The starting design is a 66-residue, three-helix minibinder that lays its first two helices against a mostly helical face of an acid-resistant protein from Pseudomonadota. Its structures, and every gain, loss or tie in binding described here, are computational estimates rather than measurements.

The target sequence is MSLHLERVLLLAKVPLFAYLRTDQLSRLAPLLEPVAWAKGERVFDKGDMGLELYILTSGHIGISVDADPTCQIFINELWAGDCLGEMALIDNEPRSATAHALEDTQALALEKDRLHGLLMSYPELGIGMLRALSQRLRAMTPKLAKNVK

The starting binder is SLREEAREAVRVILRYYHGDIYVLYFASKLLNLLARFTKDPELRRELREYAREVFDVYEEVRRRRR

The predicted pose of the binder on its target:
């Protein structure tokens, strides 16, 4: 399986890009860059300006919110195939949580500016992302999907 | 057309979000982002209007959940 096709398949698992066509995902695949973290390394801190999303290819990331040290808990742990930080591509808000590599971890990064440059060149891709979100919602409601016919 | 696709997507989002306020927030931010990048002034205006409409629903739902 080619590196490009592997990247297309990983991109299809990102909620923002779910339901995009293969030709649309193929425009995103070359924008991905490999990154890695050692066990214990911080991927990003809560409050950082988010500039990338990550699609994990190996390893294990833990997500915590450190605003309440008695709390605890959190919550998400992410593994190969999971996506981290997709909101950073869309809004200008800081990261809402801290991410740690719980073991040596590898991922593919998609930088916000690279995605935005692509969207400026291919606005139909951006409308496709909006449509992908709507199709995801419709797929979660099977009895209403019947009425759309 | 891109305009019809955007309108239909927003209609579906507003009808089927099922109280998921993150979808509404996400959609509003995506609509504003796309409005910044489109060169078609009519589509830009419509996307901004959709973004405001979706965000208003988000705010209303968020306030009810206090």
């Amino acid at each position: 399986m080619s590196l490009h096709l592997e990247r297309v398949l990983l991109l299809a698992k990102v909620p923002l890009f779910a339901y995009l066509r293969t030709d649309q995902l193929s425009r995103l695949a070359p924008l991905l860059e490999p990154v890695a973290w050692a066990k214990g390394e911080r991927v990003f801190d809560k409050g950082d300006m988010g500039l990338e999303l990550y699609i994990l290819t190996s390893g294990h990331i833990g997500i915590s919110v450190d605003a309440d040290p008695t709390c605890q808990i959190f919550i998400n742990e992410l593994w190969a195939g999971d996506c981290l930080g997709e909101m950073a591509l869309i809004d200008n808000e800081p990261r809402s949580a801290t991410a740690h590599a719980l073991e040596d971890t590898q991922a593919l990064a998609l930088e916000k500016d690279r995605l935005h440059g692509l969207l400026m060149s291919y606005p139909e891709l951006g409308i496709g992302m909006l449509r992908a979100l709507s199709q995801r919602l419709r797929a979660m409601t099977p009895k209403l999907a019947k009425n759309v016919k | 057309s891109l305009r019809e696709e955007a309108r239909e997507a927003v209609r579906v989002i507003l009808r089927y979000y099922h109280g998921d306020i993150y979808v509404l927030y996400f959609a509003s931010k995506l609509l504003n982002l796309l409005a910044r990048f489109t060169k078609d002034p009519e589509l830009r205006r419509e996307l901004r209007e959709y973004a405001r409409e979706v965000f208003d629903v988000y705010e209303e739902v968020r306030r009810r959940r206090r």

Binder helix 1 runs along the target's I127, L130, S134 and R138. Helix 2 stretches from the target's L137, past M87 and I90, to H116, L119 and M120. Each mutant is compared with the parent sequence, meaning the best design so far, and residues numbered above 66 always belong to the target.

After R36->L, the binder is predicted to bind as before. Neither side chain at this helix 2 position makes steady contact with the target, which probably explains why the charge is dispensable. The parent sequence stays.

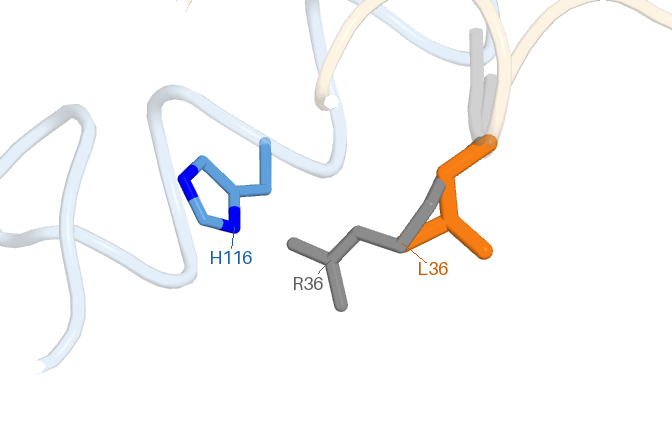
R36->L beside the target's H116, with the old side chain gray, the new one orange and target residues blue. Only one of the repeated predictions is pictured each time, with dashes for its possible hydrogen bonds; the description keeps to bonds found in a majority of the models.

Modelling L31->F together with L47->R suggests poorer binding, and neither is kept. On helix 2, F31 meets the target's L130 as leucine did, while position 47 on helix 3 only grazes I127 either way. A bulky ring or a charge near these hydrophobic residues could be responsible, but the pair cannot separate them.

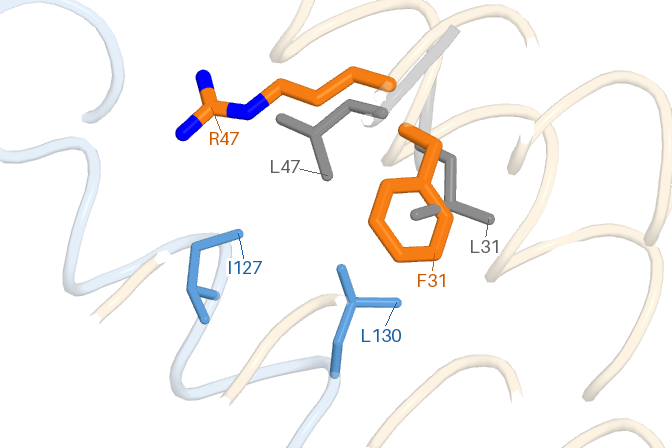
L31->F and L47->R with the target's I127 and L130.

If the binder carries Y16->I, it is expected to bind less strongly. Tyrosine, in the loop after helix 1, brushes the target's L137, R138, T141 and L144, whereas isoleucine settles against R138. Elsewhere, binder D20 gains M140 and F26 loses E86. These mixed changes offer no clear cause, and Y16 stays.

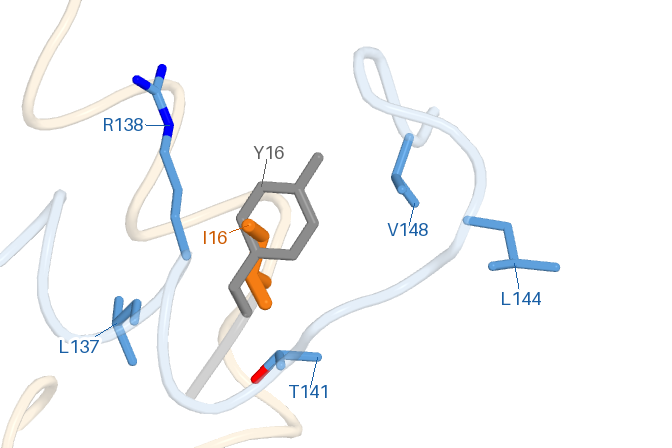
Y16->I with the target's L137, R138, T141, L144 and V148.

The predicted effect of F37->E is neutral. At the end of helix 2, phenylalanine lies against the target's H116, L119 and M120, and glutamate keeps the latter two. Its methylenes may supply enough contact while the carboxylate reaches solvent. The parent sequence is unchanged.

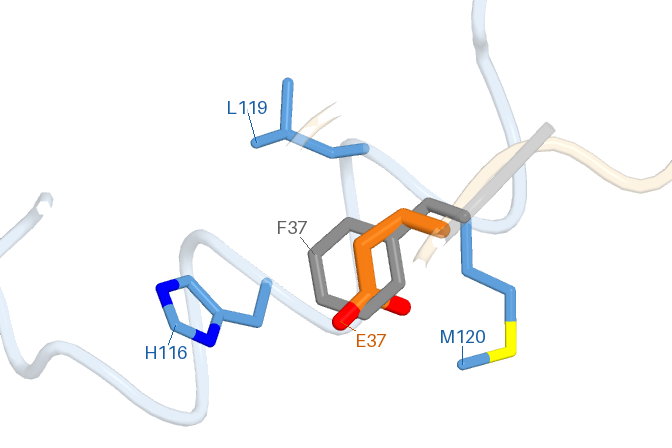
F37->E with the target's H116, L119 and M120.

With F26->M, the binder is predicted to bind tighter. Phenylalanine on helix 2 sits among the target's L16, E86, M87 and I90. Methionine retains these and also reaches L133, while binder D20 picks up L137 and L34 loses I127. A flexible hydrophobic chain seems to follow this pocket better than a rigid ring. This mutant becomes the parent sequence.

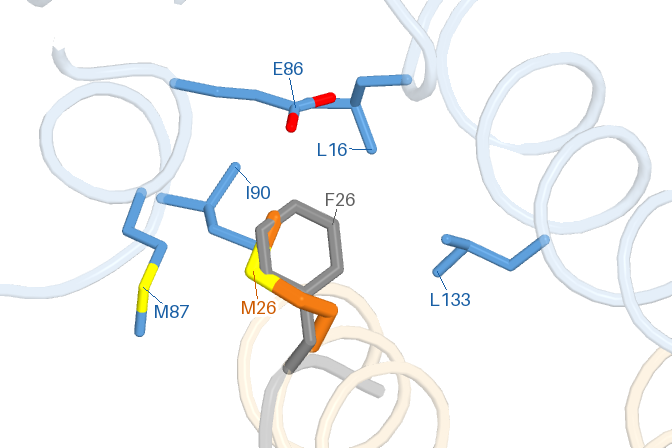
F26->M among the target's L16, E86, M87, I90 and L133.

Modelling L2->N suggests unchanged binding. Leucine at the start of helix 1 touches the target's E124 and I127, and asparagine keeps only I127. This tip of the helix is probably exposed enough to accept a polar group. The substitution is not carried forward.

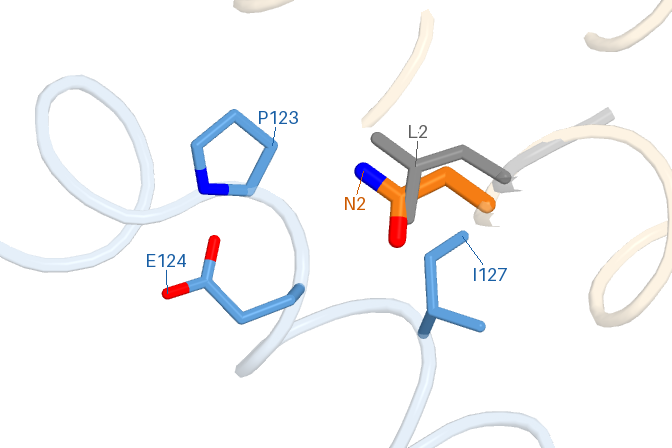
L2->N with the target's P123, E124 and I127.

Given V10->E, the binder is expected to bind far less strongly. Valine on helix 1 only skims the target's L130, glutamate makes no lasting contact, and binder V23 loses L133. So little direct contact hardly accounts for the drop. Valine may instead support the binder's own core, where a charge would be costly, and it stays.

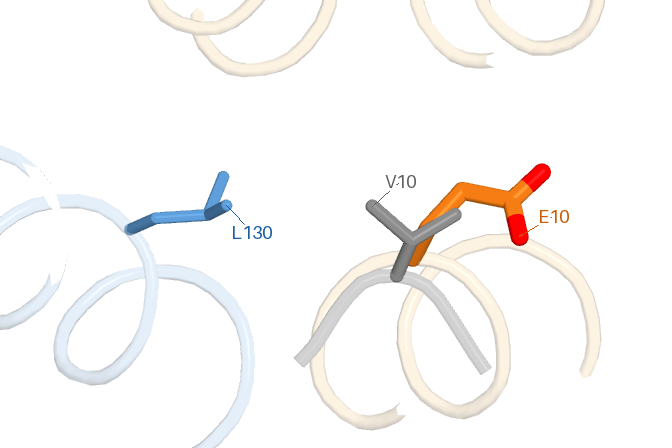
V10->E near the target's L130.

The predicted effect of I13->L with Y16->W is a large reduction. Position 13 on helix 1 still meets the target's S134 and L137, and tryptophan adds L137 and R138 to tyrosine's contact with T141. However, the salt bridge from binder E5 to R131 disappears, and binder D20 and Y22 lose L137 and R136. Either substitution might be shifting the fit, and both are dropped.

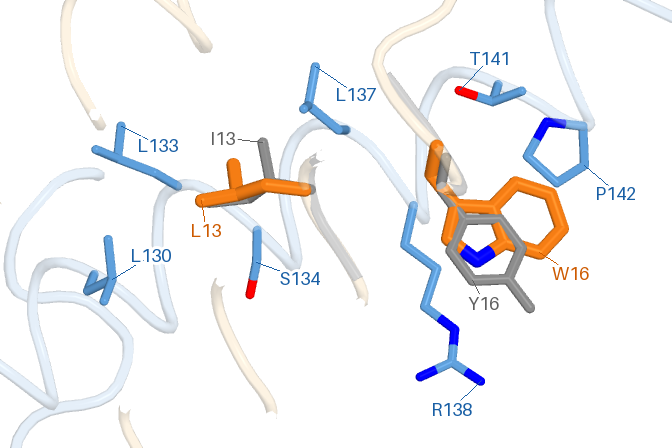
I13->L and Y16->W with the target's L130, L133, S134, L137, R138, T141 and P142.

After E5->K and F37->Y, the binder is predicted to bind more loosely. The charge reversal on helix 1 trades a salt bridge with the target's R131 for one with E124. Tyrosine hydrogen-bonds to H116 but gives up L119, and binder L33 loses I90. The new polar bonds may not repay the lost packing, though neither substitution is isolated. The parent sequence stands.

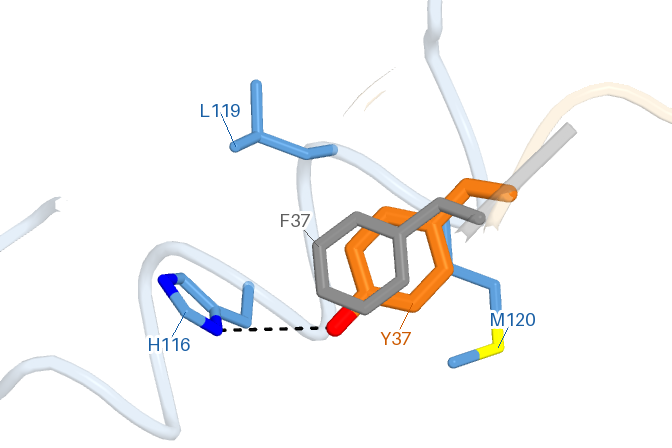
F37->Y with the target's H116, L119 and M120.

Modelling A6->L with L33->A suggests much poorer binding, so both are discarded. Position 6 on helix 1 remains at the fringe of the target's I127 and L130. On helix 2, alanine cannot reach I90 and H116 as leucine did, and binder M26 loses E86. A gap at 33 is a plausible cause, although crowding at 6 may contribute.

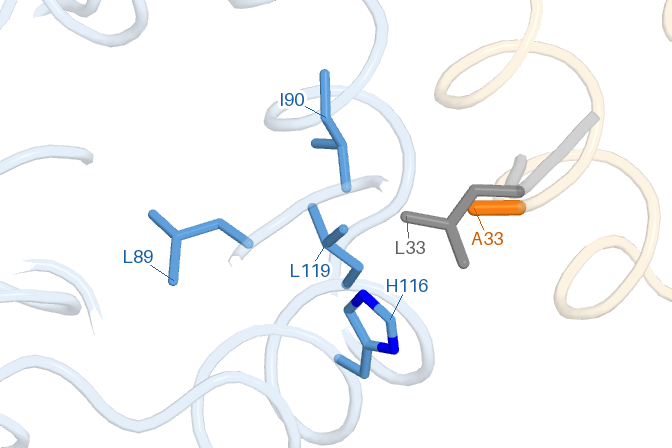
L33->A with the target's L89, I90, H116 and L119.

If the binder carries L33->F alone, it is expected to bind far less strongly. The ring keeps the target's I90 but exchanges H116 for L119. Further back, binder D20, Y22 and V23 lose L137, R136 and L133, respectively. I read this as extra bulk displacing helix 2. L33 stays.

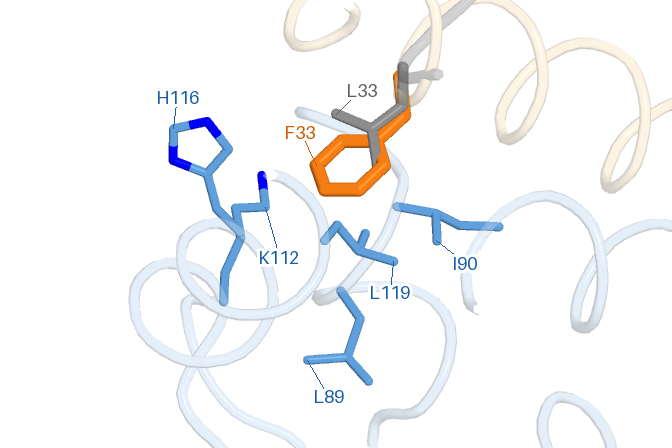
L33->F with the target's L89, I90, K112, H116 and L119.

The predicted effect of V23->F is a large reduction. Early in helix 2, valine nestles against the target's L133, R136 and L137. Phenylalanine trades L133 for M140, and neighboring binder residues D20 and Y22 lose contacts. The ring is probably too big for this spot, and it is not kept.

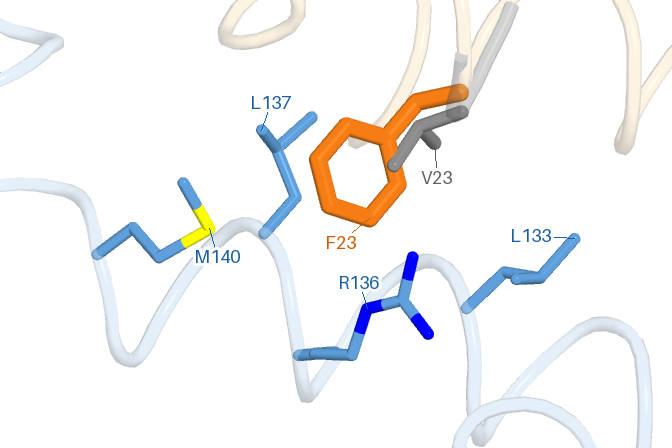
V23->F with the target's L133, R136, L137 and M140.

After Y16->E, the binder is expected to bind as before. In this parent sequence tyrosine rests on the target's T141, and glutamate touches L137 instead, with no salt bridge to nearby R138. The loop apparently does not need a ring here, although the contacts do not explain why glutamate is tolerated when isoleucine was not. Y16 remains.

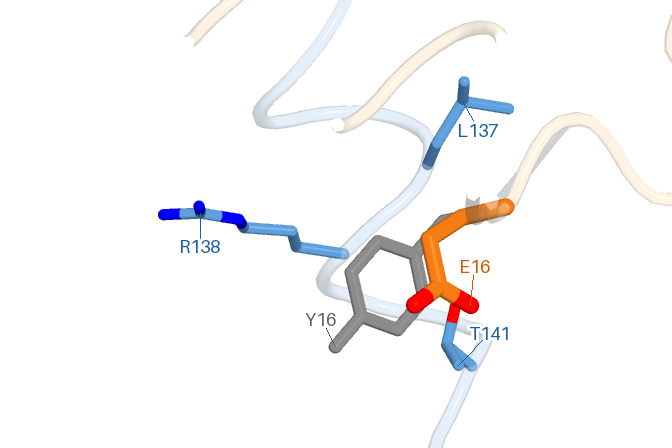
Y16->E with the target's L137, R138 and T141.

Modelling V12->I with L30->N suggests much poorer binding. Isoleucine on helix 1 preserves valine's contacts with the target's S134 and R138. In the middle of helix 2, L30 meets I90, M129 and L130, but asparagine holds only M129. A polar amide in this greasy patch is the likelier culprit, though it is not tested alone. Neither is retained.

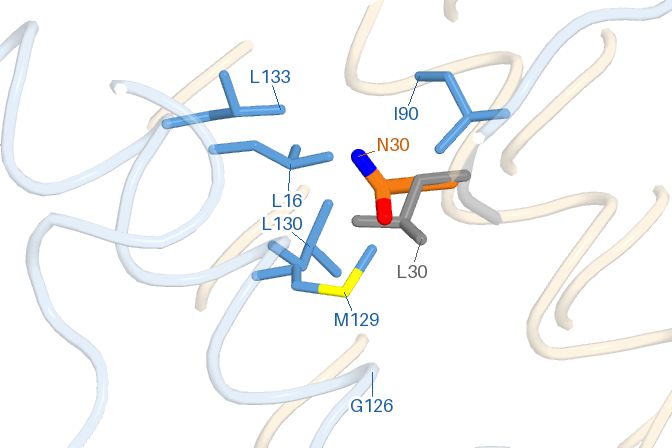
L30->N among the target's L16, I90, G126, M129, L130 and L133.

If the binder carries V12->D and F37->L, it is expected to bind about as strongly. Aspartate replaces valine's packing with a salt bridge to the target's R138, while binder E5 loses its bridge to R131. Leucine covers H116, L119 and M120 as phenylalanine did. Both positions seem accommodating, though opposing effects could cancel. The parent sequence stays.

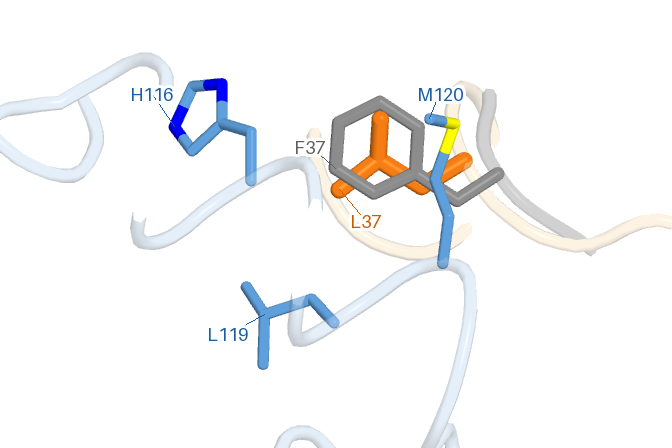
F37->L with the target's H116, L119 and M120.

The predicted effect of L31->V is a large reduction. Both residues touch the target's L130, so the contacts alone do not explain it. Valine is shorter and less at home in a helix, and may leave the packing between binder helices incomplete. L31 is retained.

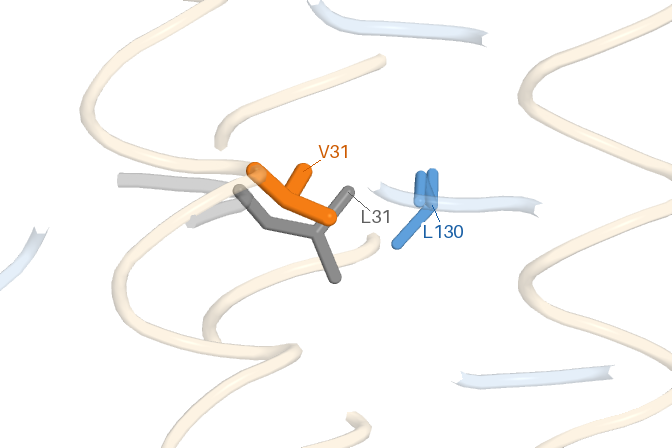
L31->V with the target's L130.

After A9->V and V23->P, the binder is predicted to bind tighter. On helix 1, valine keeps alanine's contact with the target's L130 and adds R131. Proline retains R136 and L137 but loses L133. In the loop, binder Y16 gains R138 and Y17 gains L137, while V12, D20 and Y22 lose contacts. Valine may fill spare room, and proline can suit a helix's first turn, but the credit cannot be divided. Both join M26 in the parent sequence.

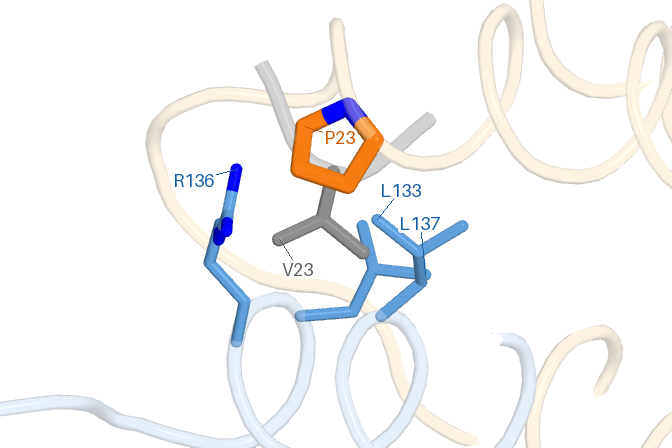
V23->P with the target's L133, R136 and L137.

Modelling L31->M suggests much poorer binding. Methionine still touches the target's L130, but binder Y22 loses its hydrogen bond to D91, and Y17 and L24 lose L137. Some contacts form elsewhere, including one from binder L34 to L130. As with the earlier replacements, the result hints that leucine's particular shape helps position helix 2. L31 stays.

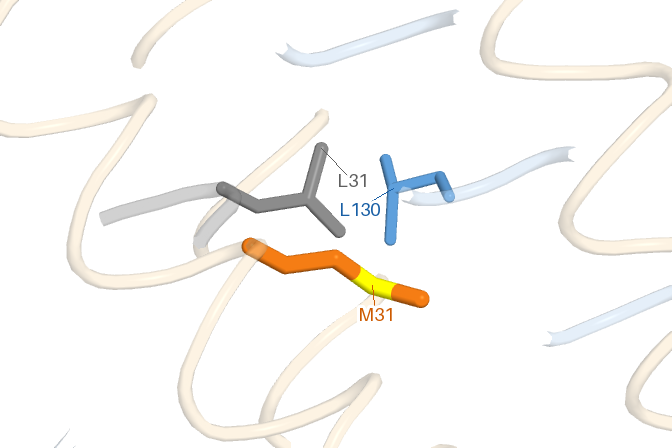
L31->M with the target's L130.

The best design overall combines A9->V, V23->P and F26->M. It is predicted to bind far better than the starting design, with a confidently modelled interface.

Its sequence is SLREEAREVVRVILRYYHGDIYPLYMASKLLNLLARFTKDPELRRELREYAREVFDVYEEVRRRRR

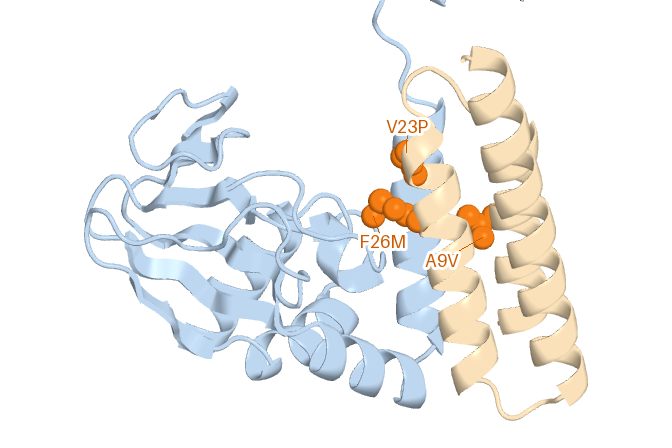
The final complex, with the target pale blue, the binder pale orange and side chains that differ from the start as orange spheres.

For this target, the predictions favor closely fitted hydrophobic side chains along binder helix 2. Methionine at 26 suits the pocket formed by the target's M87, I90 and L133. Leucine is favored at 30 against I90, M129 and L130, at 31 against L130, and at 33 beside H116. On helix 1, the preferred arrangement keeps V10 and places V9 against L130 and R131, with I13 against S134 and L137. V9 is favored in combination with a compact P23 beside R136 and L137.

Polar contacts frame this patch in the final model. Binder E5 pairs with R131, Y22 and Y25 hydrogen-bond to D91 and E93, and the H18 backbone bonds to that of L137, though none is tested in isolation. Binder positions 2, 36 and 37, and probably 12, allow more freedom, while 16 accepts glutamate but not isoleucine. The predictions argue against large rings at 23 or 33, an acidic residue at 10, probably a polar one at 30, and even conservative replacements for L31.